# Side-chain changes in a nanobody against bacterial glucose 1-dehydrogenase

The starting design is a 121-residue nanobody (VHH) modelled on a bacterial glucose 1-dehydrogenase. All structures and binding outcomes here are computed, and none is measured. Numbering is sequential along each chain, not by an antibody scheme.

Target sequence: MKQLENKVAIITGAGSGIGKAAAKLFAQEGARVVISDVNEAHGNSAVEEIKKDGGEAFFIKADSYRPEDNEALVSQTMKQYGVLDIAINNAGIGGALSLTGEYPIDAWQKVIDINLSGVFYGMRYQIPAMLERGGSIVNVSSILGMAGARLSPAYTSAKHGVVGLTRASALEYADKKIRINAIGPGYINTPLVTKSVDEAAIKELVKLHPIGRLGEAEEIAELLLWLASPKASFVTGSYYPIDGGYLAQ

Starting nanobody: EVQLVESGGGLVQPGGSLRLSCAASGRDSFSILTGWFRQAPGKGRELVASIIINVDRIYYPDSVEGRFTISRDNAKRMVYLQMNSLRAEDTAVYYCAAVVLDRGGDLHMYWGQGTQVTVSS

This is the structural model for those sequences.
């Protein structure tokens, strides 16, 4: 049974990683997927993969930190498909690594602009498009949306801010049948990392996760699918770790 | 996007010391793991030191434990490998590597070009 039949989804950062895995899974589940990314080659490749598998996808180049790009992304989606049902806000960067008292001001601002303000800009235009039919928004935060990490004050602050933004907006629009949630992934493997890094180095990263391994992008996509689907109808304003137990300890 | 450049390699006598440096440049990056690897002729690439930055977890294999020390200067975006009591079997090309956190927990791997360390009399 296709869980997202005839739904229209925007996924940002969808040219690679978690966003691409979600785009492919949503299309397999019957969604028409708008793939957004700053990288045009990655975005186009993802669309081609989905179409080869019999799905429907459309690429729109957009930079999440630009409010006008977020507005255009929604308006072009509405022009192409007539509705917006689902939005996955996944675009972001890792940012500079520095102690808080030495953190470069411009590097701080860049992380805040992309990882926090960019999510707000996305929702700013997505929510009005969902007022009549309802919808589901999932913001991709991090384990650092709940925990701290040394040398990451900008990234950690932005990811905590996304959780707060999720809670506030969910309360405002629950009565319009718009559900807004966040997820907190742990460290997610890629085939390139697995092939390139000695098992000993991977073992140290794995030790941070009680389950005994890194996550796979496809596993994160399954949680995004459930939260986007009608099966999560009573779920709004929540943060869901998907982290192999990282935050439980 | 992220570039890693090693330096400090060279020729050294058995029992001697060298300090390798790895400079990171390019876009801002959240390196969750930084490590040093080596590759001797005809052998596979071997981890010799790593540090997981946000929890200060450091690892050394038995072959270098007590002789090699990894350290880091975050303000300068530098990672160092202090190699003491060097032996002929430490002869290899040494590579700096980083596992970088991207959006949503996605990891990416970057490698330097390598620096030669030769231990011989």
């Amino acid at each position: 049974m296709k869980q997202l039949e005839n739904k229209v989804a925007i996924i940002t950062g969808a040219g690679s990683g978690i966003g691409k895995a979600a785009a492919k899974l949503f299309a397999q589940e019957g969604a028409r997927v708008v793939i957004s990314d700053v990288n045009e080659a990655h975005g186009n490749s993802a669309v081609e993969e989905i179409k080869k598998d019999g799905g429907e996808a459309f690429f729109i180049k957009a930079d999440s930190y630009r409010p006008e790009d977020n507005e255009a992304l929604v308006s072009q989606t509405m022009k192409q498909y007539g509705v917006l049902d689902i939005a996955i806000n996944n675009a972001g960067i890792g940012g500079a690594l520095s102690l808080t008292g030495e953190y470069p001001i411009d590097a701080w601002q860049k992380v805040i602009d992309i990882n926090l303000s960019g999510v707000f800009y996305g929702m700013r235009y997505q929510i009005p498009a969902m007022l009549e039919r309802g919808g589901s928004i999932v913001n991709v935060s991090s384990i650092l949306g709940m925990a701290g990490a040394r040398l990451s004050p900008a990234y950690t602050s932005a990811k905590h801010g996304v959780v707060g933004l999720t809670r506030a907006s969910a309360l405002e629009y629950a009565d319009k049948k718009i559900r807004i949630n966040a997820i907190g992934p742990g460290y997610i493997n890629t085939p390139l990392v697995t092939k390139s890094v000695d098992e000993a180095a991977i073992k140290e990263l794995v030790k941070l996760h009680p389950i005994g391994r890194l996550g796979e992008a496809e596993e994160i996509a399954e949680l995004l699918l459930w939260l986007a689907s009608p099966k999560a109808s009573f779920v709004t304003g929540s943060y869901y770790p998907i982290d192999g137990g990282y935050l439980a300890q | 996007e992220v570039q890693l450049v090693e330096s400090g390699g060279g020729l050294v006598q058995p029992g001697g010391s060298l300090r390798l440096s790895c400079a990171a440049s390019g876009r801002d990056s959240f390196s969750i793991l930084t490590g040093w690897f080596r590759q001797a002729p005809g052998k596979g690439r071997e981890l010799v030191a790593s540090i997981i930055i946000n929890v200060d977890r450091i690892y050394y294999p038995d072959s270098v434990e007590g002789r090699f020390t990894i350290s880091r200067d975050n303000a300068k975006r530098m990672v160092y490998l202090q190699m003491n009591s060097l032996r002929a079997e430490d002869t290899a090309v040494y590579y700096c590597a980083a596992v970088v956190l991207d959006r949503g927990g996605d990891l990416h791997m970057y490698w330097g070009q390598g620096t030669q360390v030769t231990v011989s009399s």

CDR1 places F30 among target G94, L97, L144, S152 and Y155. CDR2 and nearby framework residues lie against the target helix bearing A201, E204, L205 and L208. CDR3 reaches target G13 to I18 and forms backbone hydrogen bonds with target I188. Each mutant is made from, and compared with, the current lead, initially this design. Changed positions are always the nanobody's.

1. Changing L to F at position 107 gives a large predicted loss. In CDR3, L107 packs against target Y187 and I188 while its backbone bonds to I188 and T190. The mutant cannot be placed reliably, but a rigid ring may be too bulky for this spot.

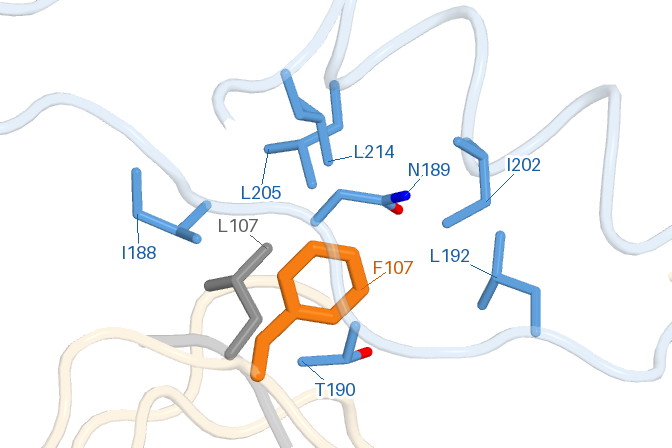
L to F at position 107 near target I188, T190 and L192, with the old side chain gray, the new one orange and target residues blue. Only one of the repeated predictions is pictured each time, with dashes for its possible hydrogen bonds; the discussion ignores those that don't recur across predictions.

2. With R to N at position 57, predicted binding is much weaker. R57, in CDR2, only grazes target E204 and K207, and the mutant's placement is uncertain. Losing a positive charge near E204 may matter, though such light contact does not explain so large an effect.

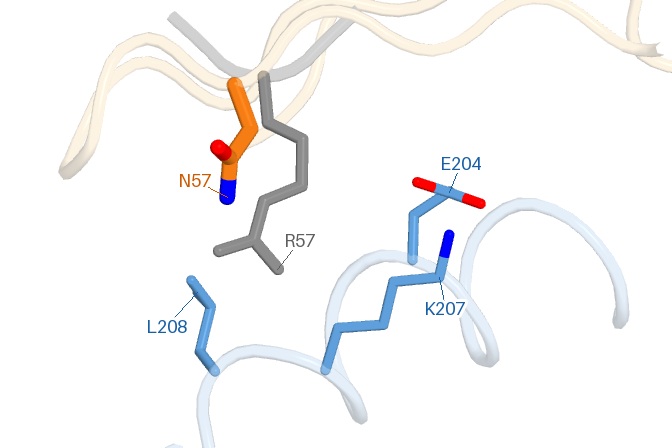
R to N at position 57 beside target E204, K207 and L208.

3. The mutant combining D to N at position 28, F to L at 30, N to R at 54 and D to I at 106 is expected to be a much weaker binder. The original residues touch target G95, Y155, Y187 and I18, respectively, so all three CDRs are disturbed. No dependable model results, and no single change can be blamed.

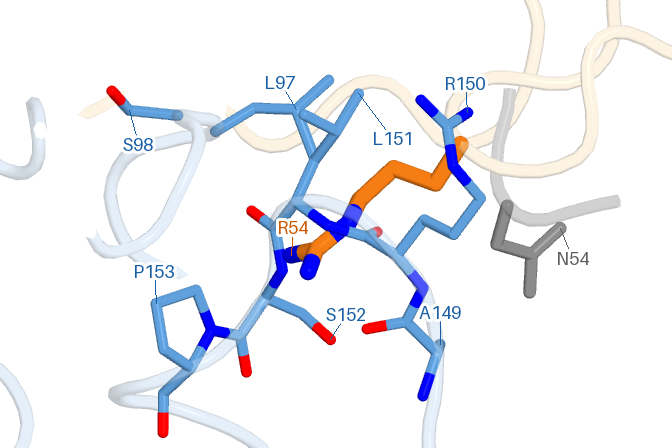
N to R at position 54, overlaid on the lead's pose near target A149, R150 and L151.

4. Combining F to Y at position 30, I to R at 32, D to N at 56 and D to S at 106 is expected to reduce affinity sharply. F30 and I32 rest on largely nonpolar surfaces, including target L144 and L205, which may tolerate a hydroxyl or charge poorly. D56 only brushes target R150, while D106 bonds to the target I18 backbone. The binding mode is unresolved, leaving the cause open.

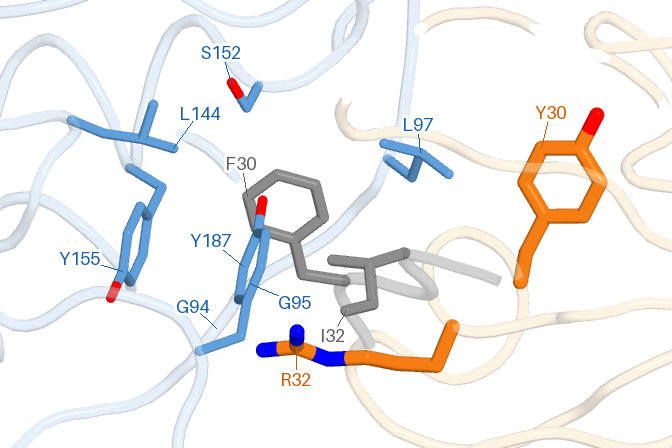
F to Y at position 30 and I to R at 32, overlaid on the lead's pose near target L144, Y155 and Y187.

5. With S to Q at position 50 and I to L at 53, the nanobody is predicted to bind more weakly. S50 hardly reaches target E204, whereas I53 packs on target L97 and L151. Added bulk or altered branching could disturb CDR2, but the mutant's position is too uncertain to tell.

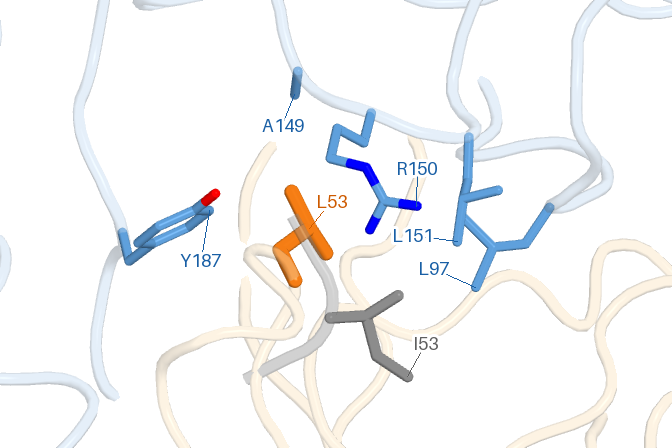
I to L at position 53, overlaid on the lead's pose near target L97 and L151.

6. Changing D to N at position 28, F to R at 30, D to K at 56 and L to S at 101 leaves predicted binding about the same. R30 loses target L144 and the G95 backbone bond but hydrogen-bonds to target S152 and Y187. N28 loses target G95, S101 loses target Y155, and K56 brings a like charge near target R150. The new bonds may offset these costs. The starting design remains the current lead.

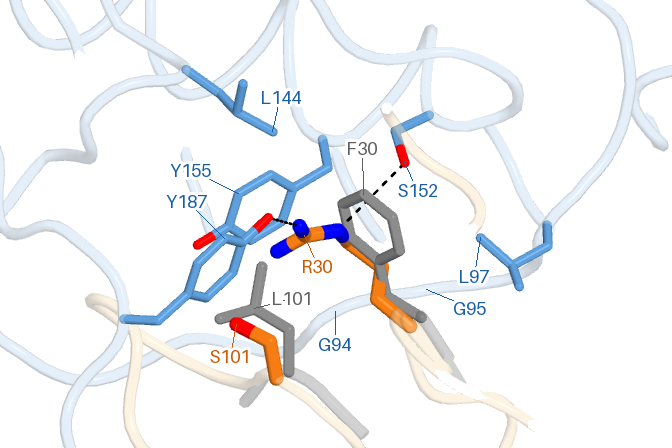
F to R at position 30 and L to S at 101 among target L144, S152, Y155 and Y187.

7. For I to V at position 32, N to Y at 54, L to F at 101 and D to E at 106, expected affinity is essentially unchanged. Y54 trades target A149 and a hydrogen bond to Y187 for packing on L205 and L208. V32 loses target Y187, while F101 and E106 keep their predecessors' partners. Contacts seem redistributed rather than improved, and none of these changes is kept.

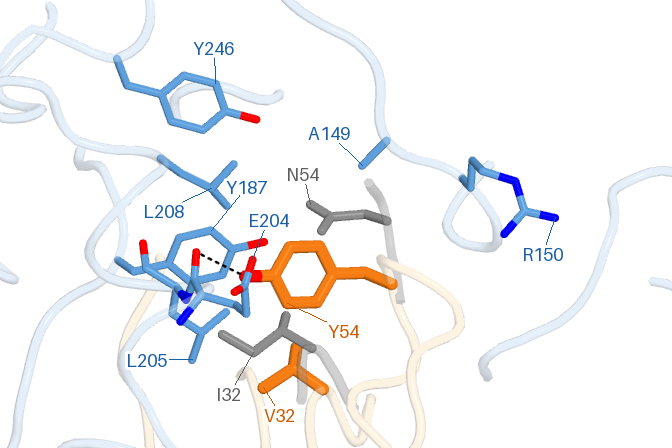
N to Y at position 54 and I to V at 32 near target Y187, L205 and L208.

8. Changing I to V at position 52 and N to A at 54 gives a predicted gain. V52 keeps target E204 but loses L205, and A54 gives up the hydrogen bond to target Y187. Smaller side chains may let CDR2 settle more easily, although the contacts do not show why the pair helps. This mutant becomes the current lead.

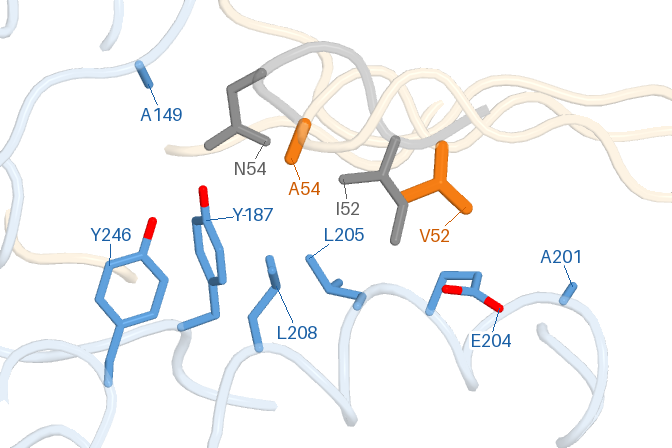
I to V at position 52 and N to A at 54 near target Y187, E204 and L205.

9. With F to R at position 30 and V to T at 52, the mutant is predicted to bind far more weakly. It cannot be positioned with confidence. Both changes make nonpolar side chains polar, one beside target L144 and Y155 and the other against target E204. R30 is tolerated in mutant 6, so its effect may depend on the accompanying changes.

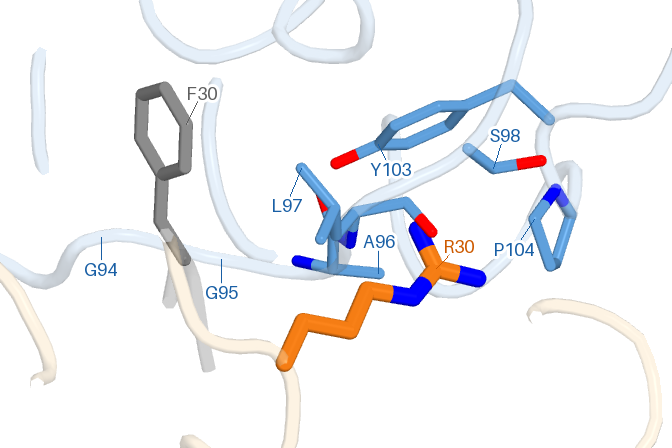
F to R at position 30, overlaid on the lead's pose near target G94, G95 and L97.

10. The combination of R to I at position 27, R to N at 103, L to I at 107 and M to V at 109 is expected to be a weaker binder. I27 loses a faint contact with target I93. N103 leaves target G13 and S16 and bonds to N90 and K159. I107 exchanges target Y187 for L214, and V109 shifts from target S196 and V197 to D198. Nanobody F30 and L101 both lose target Y155, so poorer packing on the two tyrosines may contribute.

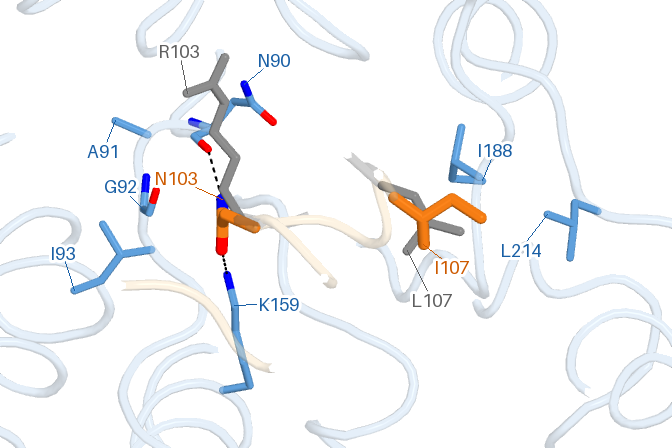
R to N at position 103 and L to I at 107 near target N90, K159, I188 and L214.

11. Changing S to V at position 31, I to V at 32, R to S at 103 and M to Q at 109 is expected to enhance affinity. V31 still only skims target L97, and V32 retains target Y187 and L205. S103 drops arginine's reach to target G13 and S16, bonding instead to the N90 backbone, while Q109 lies loosely along target K195 to D198. Removing a bulky charge near target K159 could help, but no change is isolated. All four enter the current lead.

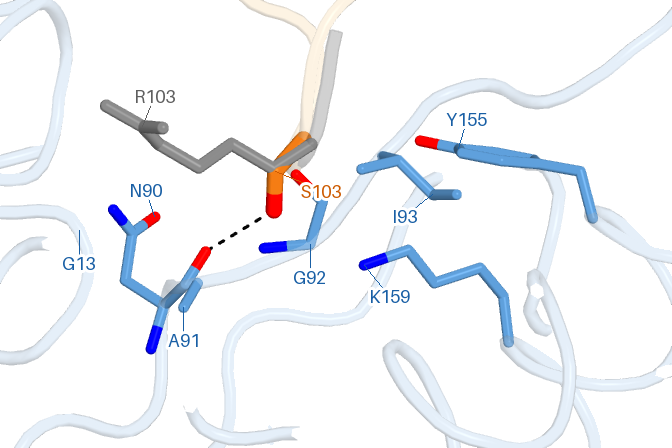
R to S at position 103 near target N90, G92 and K159.

12. With L to F at position 101 alone, predicted binding is weaker. Both side chains pack on target Y155 and Y187, so the contacts do not explain the loss. Leucine may fit better here, a preference that the other changes in mutant 7 could mask.

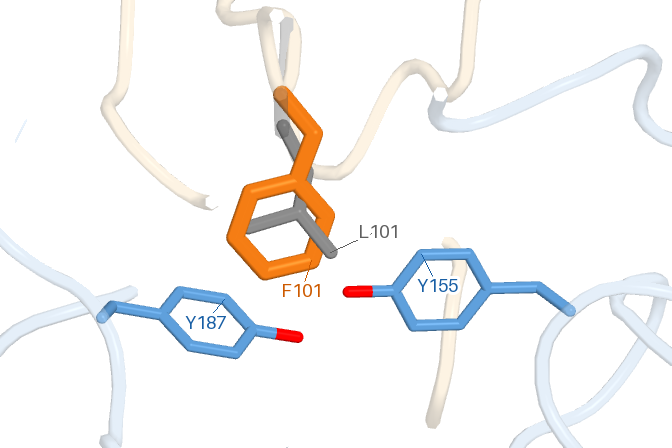
L to F at position 101 beside target Y155 and Y187.

13. Pairing F to R at position 30 with V to Q at 55 produces a predicted loss. Q55 keeps target L208 and adds a hydrogen bond to target Y246. R30 retains target G94 and Y155 but loses L97, L144, S152 and the G95 backbone bond, without the compensating bonds of mutant 6. Nanobody D28 also leaves target G95 and A96, suggesting that CDR1 loosens.

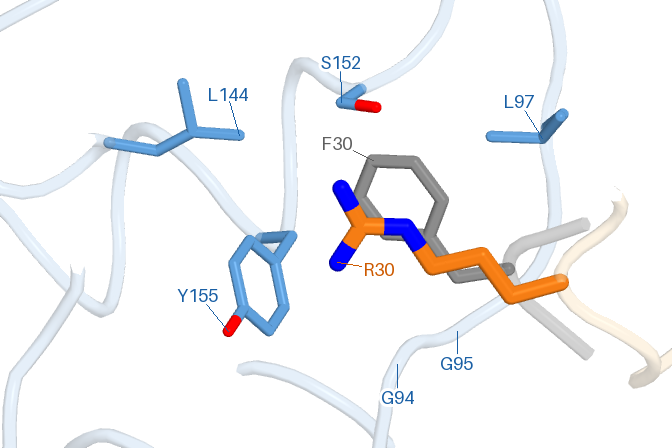
F to R at position 30 among target G94, L97, L144 and Y155.

14. Changing V to T at position 52 and L to E at 101 is expected to reduce affinity greatly. T52 shifts from target E204 and L205 to L208, and nanobody R57 loses a salt bridge to E204. E101 holds no steady contact, plausibly because a carboxylate suits the Y155 and Y187 rings of the target poorly. T52 also occurs in mutant 9, so either change may contribute.

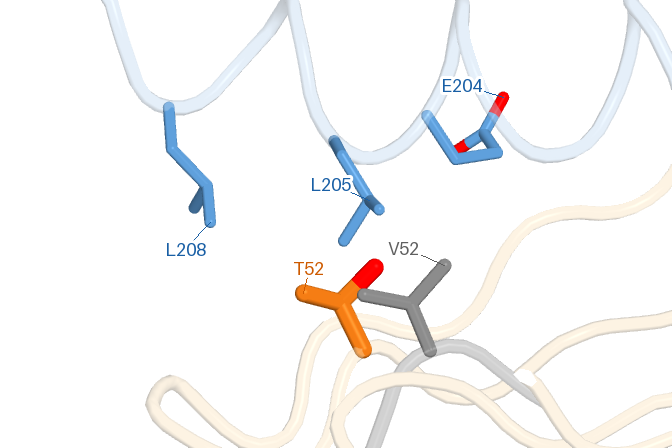
V to T at position 52 near target E204, L205 and L208.

15. With V to Q at position 55 alone, the nanobody is predicted to bind more tightly. Q55 still packs on target L208, and its amide may suit this edge better, though the Y246 bond is absent. Elsewhere, nanobody Y59 gains target E204 and S103 bonds to target K159, while I53 loses target L97. The change is kept, and it points to R30 as the cause of the loss in mutant 13.

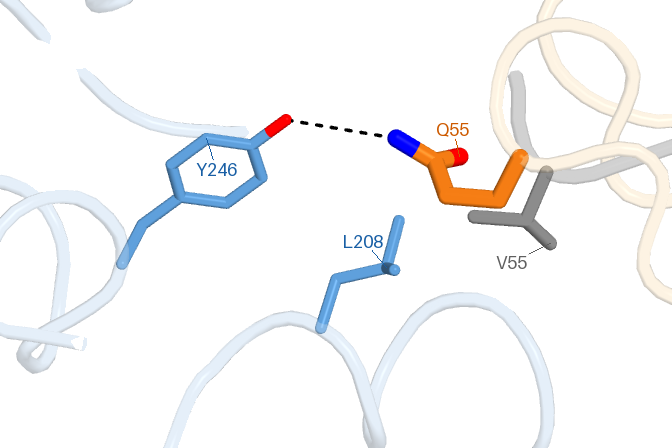
V to Q at position 55 beside target L208 and Y246.

Mutant 15 is the best design overall, with a confidently modelled interface and much stronger predicted binding than the start. It carries V31, V32, V52, A54, Q55, S103 and Q109. In its model, Q109 hydrogen-bonds to target L192, S196 and V197.

Final nanobody: EVQLVESGGGLVQPGGSLRLSCAASGRDSFVVLTGWFRQAPGKGRELVASIVIAQDRIYYPDSVEGRFTISRDNAKRMVYLQMNSLRAEDTAVYYCAAVVLDSGGDLHQYWGQGTQVTVSS

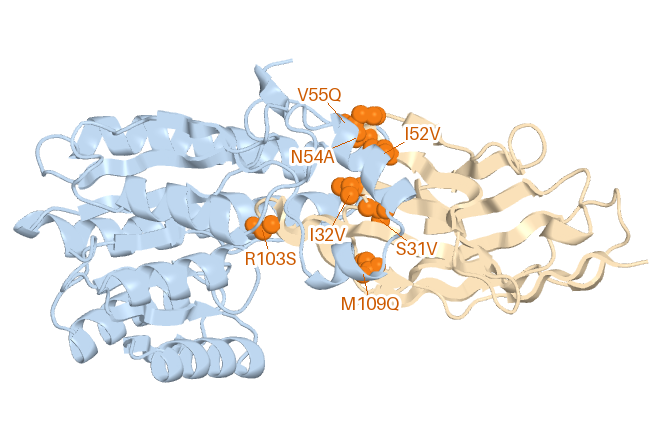
The final complex, with the target pale blue, the nanobody pale orange and side chains that differ from the start as orange spheres.

The predictions favor a nanobody with nonpolar anchors: F30 among target L97, L144 and Y155, L101 against target Y155 and Y187, and L107 at the backbone pairing with target I188. They favor keeping R57 near target E204 and placing Q55 on target L208. Small side chains at 52 and 54, and polar S103 and Q109, are supported only in combination. The changes to avoid are phenylalanine at 101 or 107, asparagine at 57 and, in most settings tried, arginine at 30. Threonine at 52 and glutamate at 101 are also suspect, though neither is tested alone.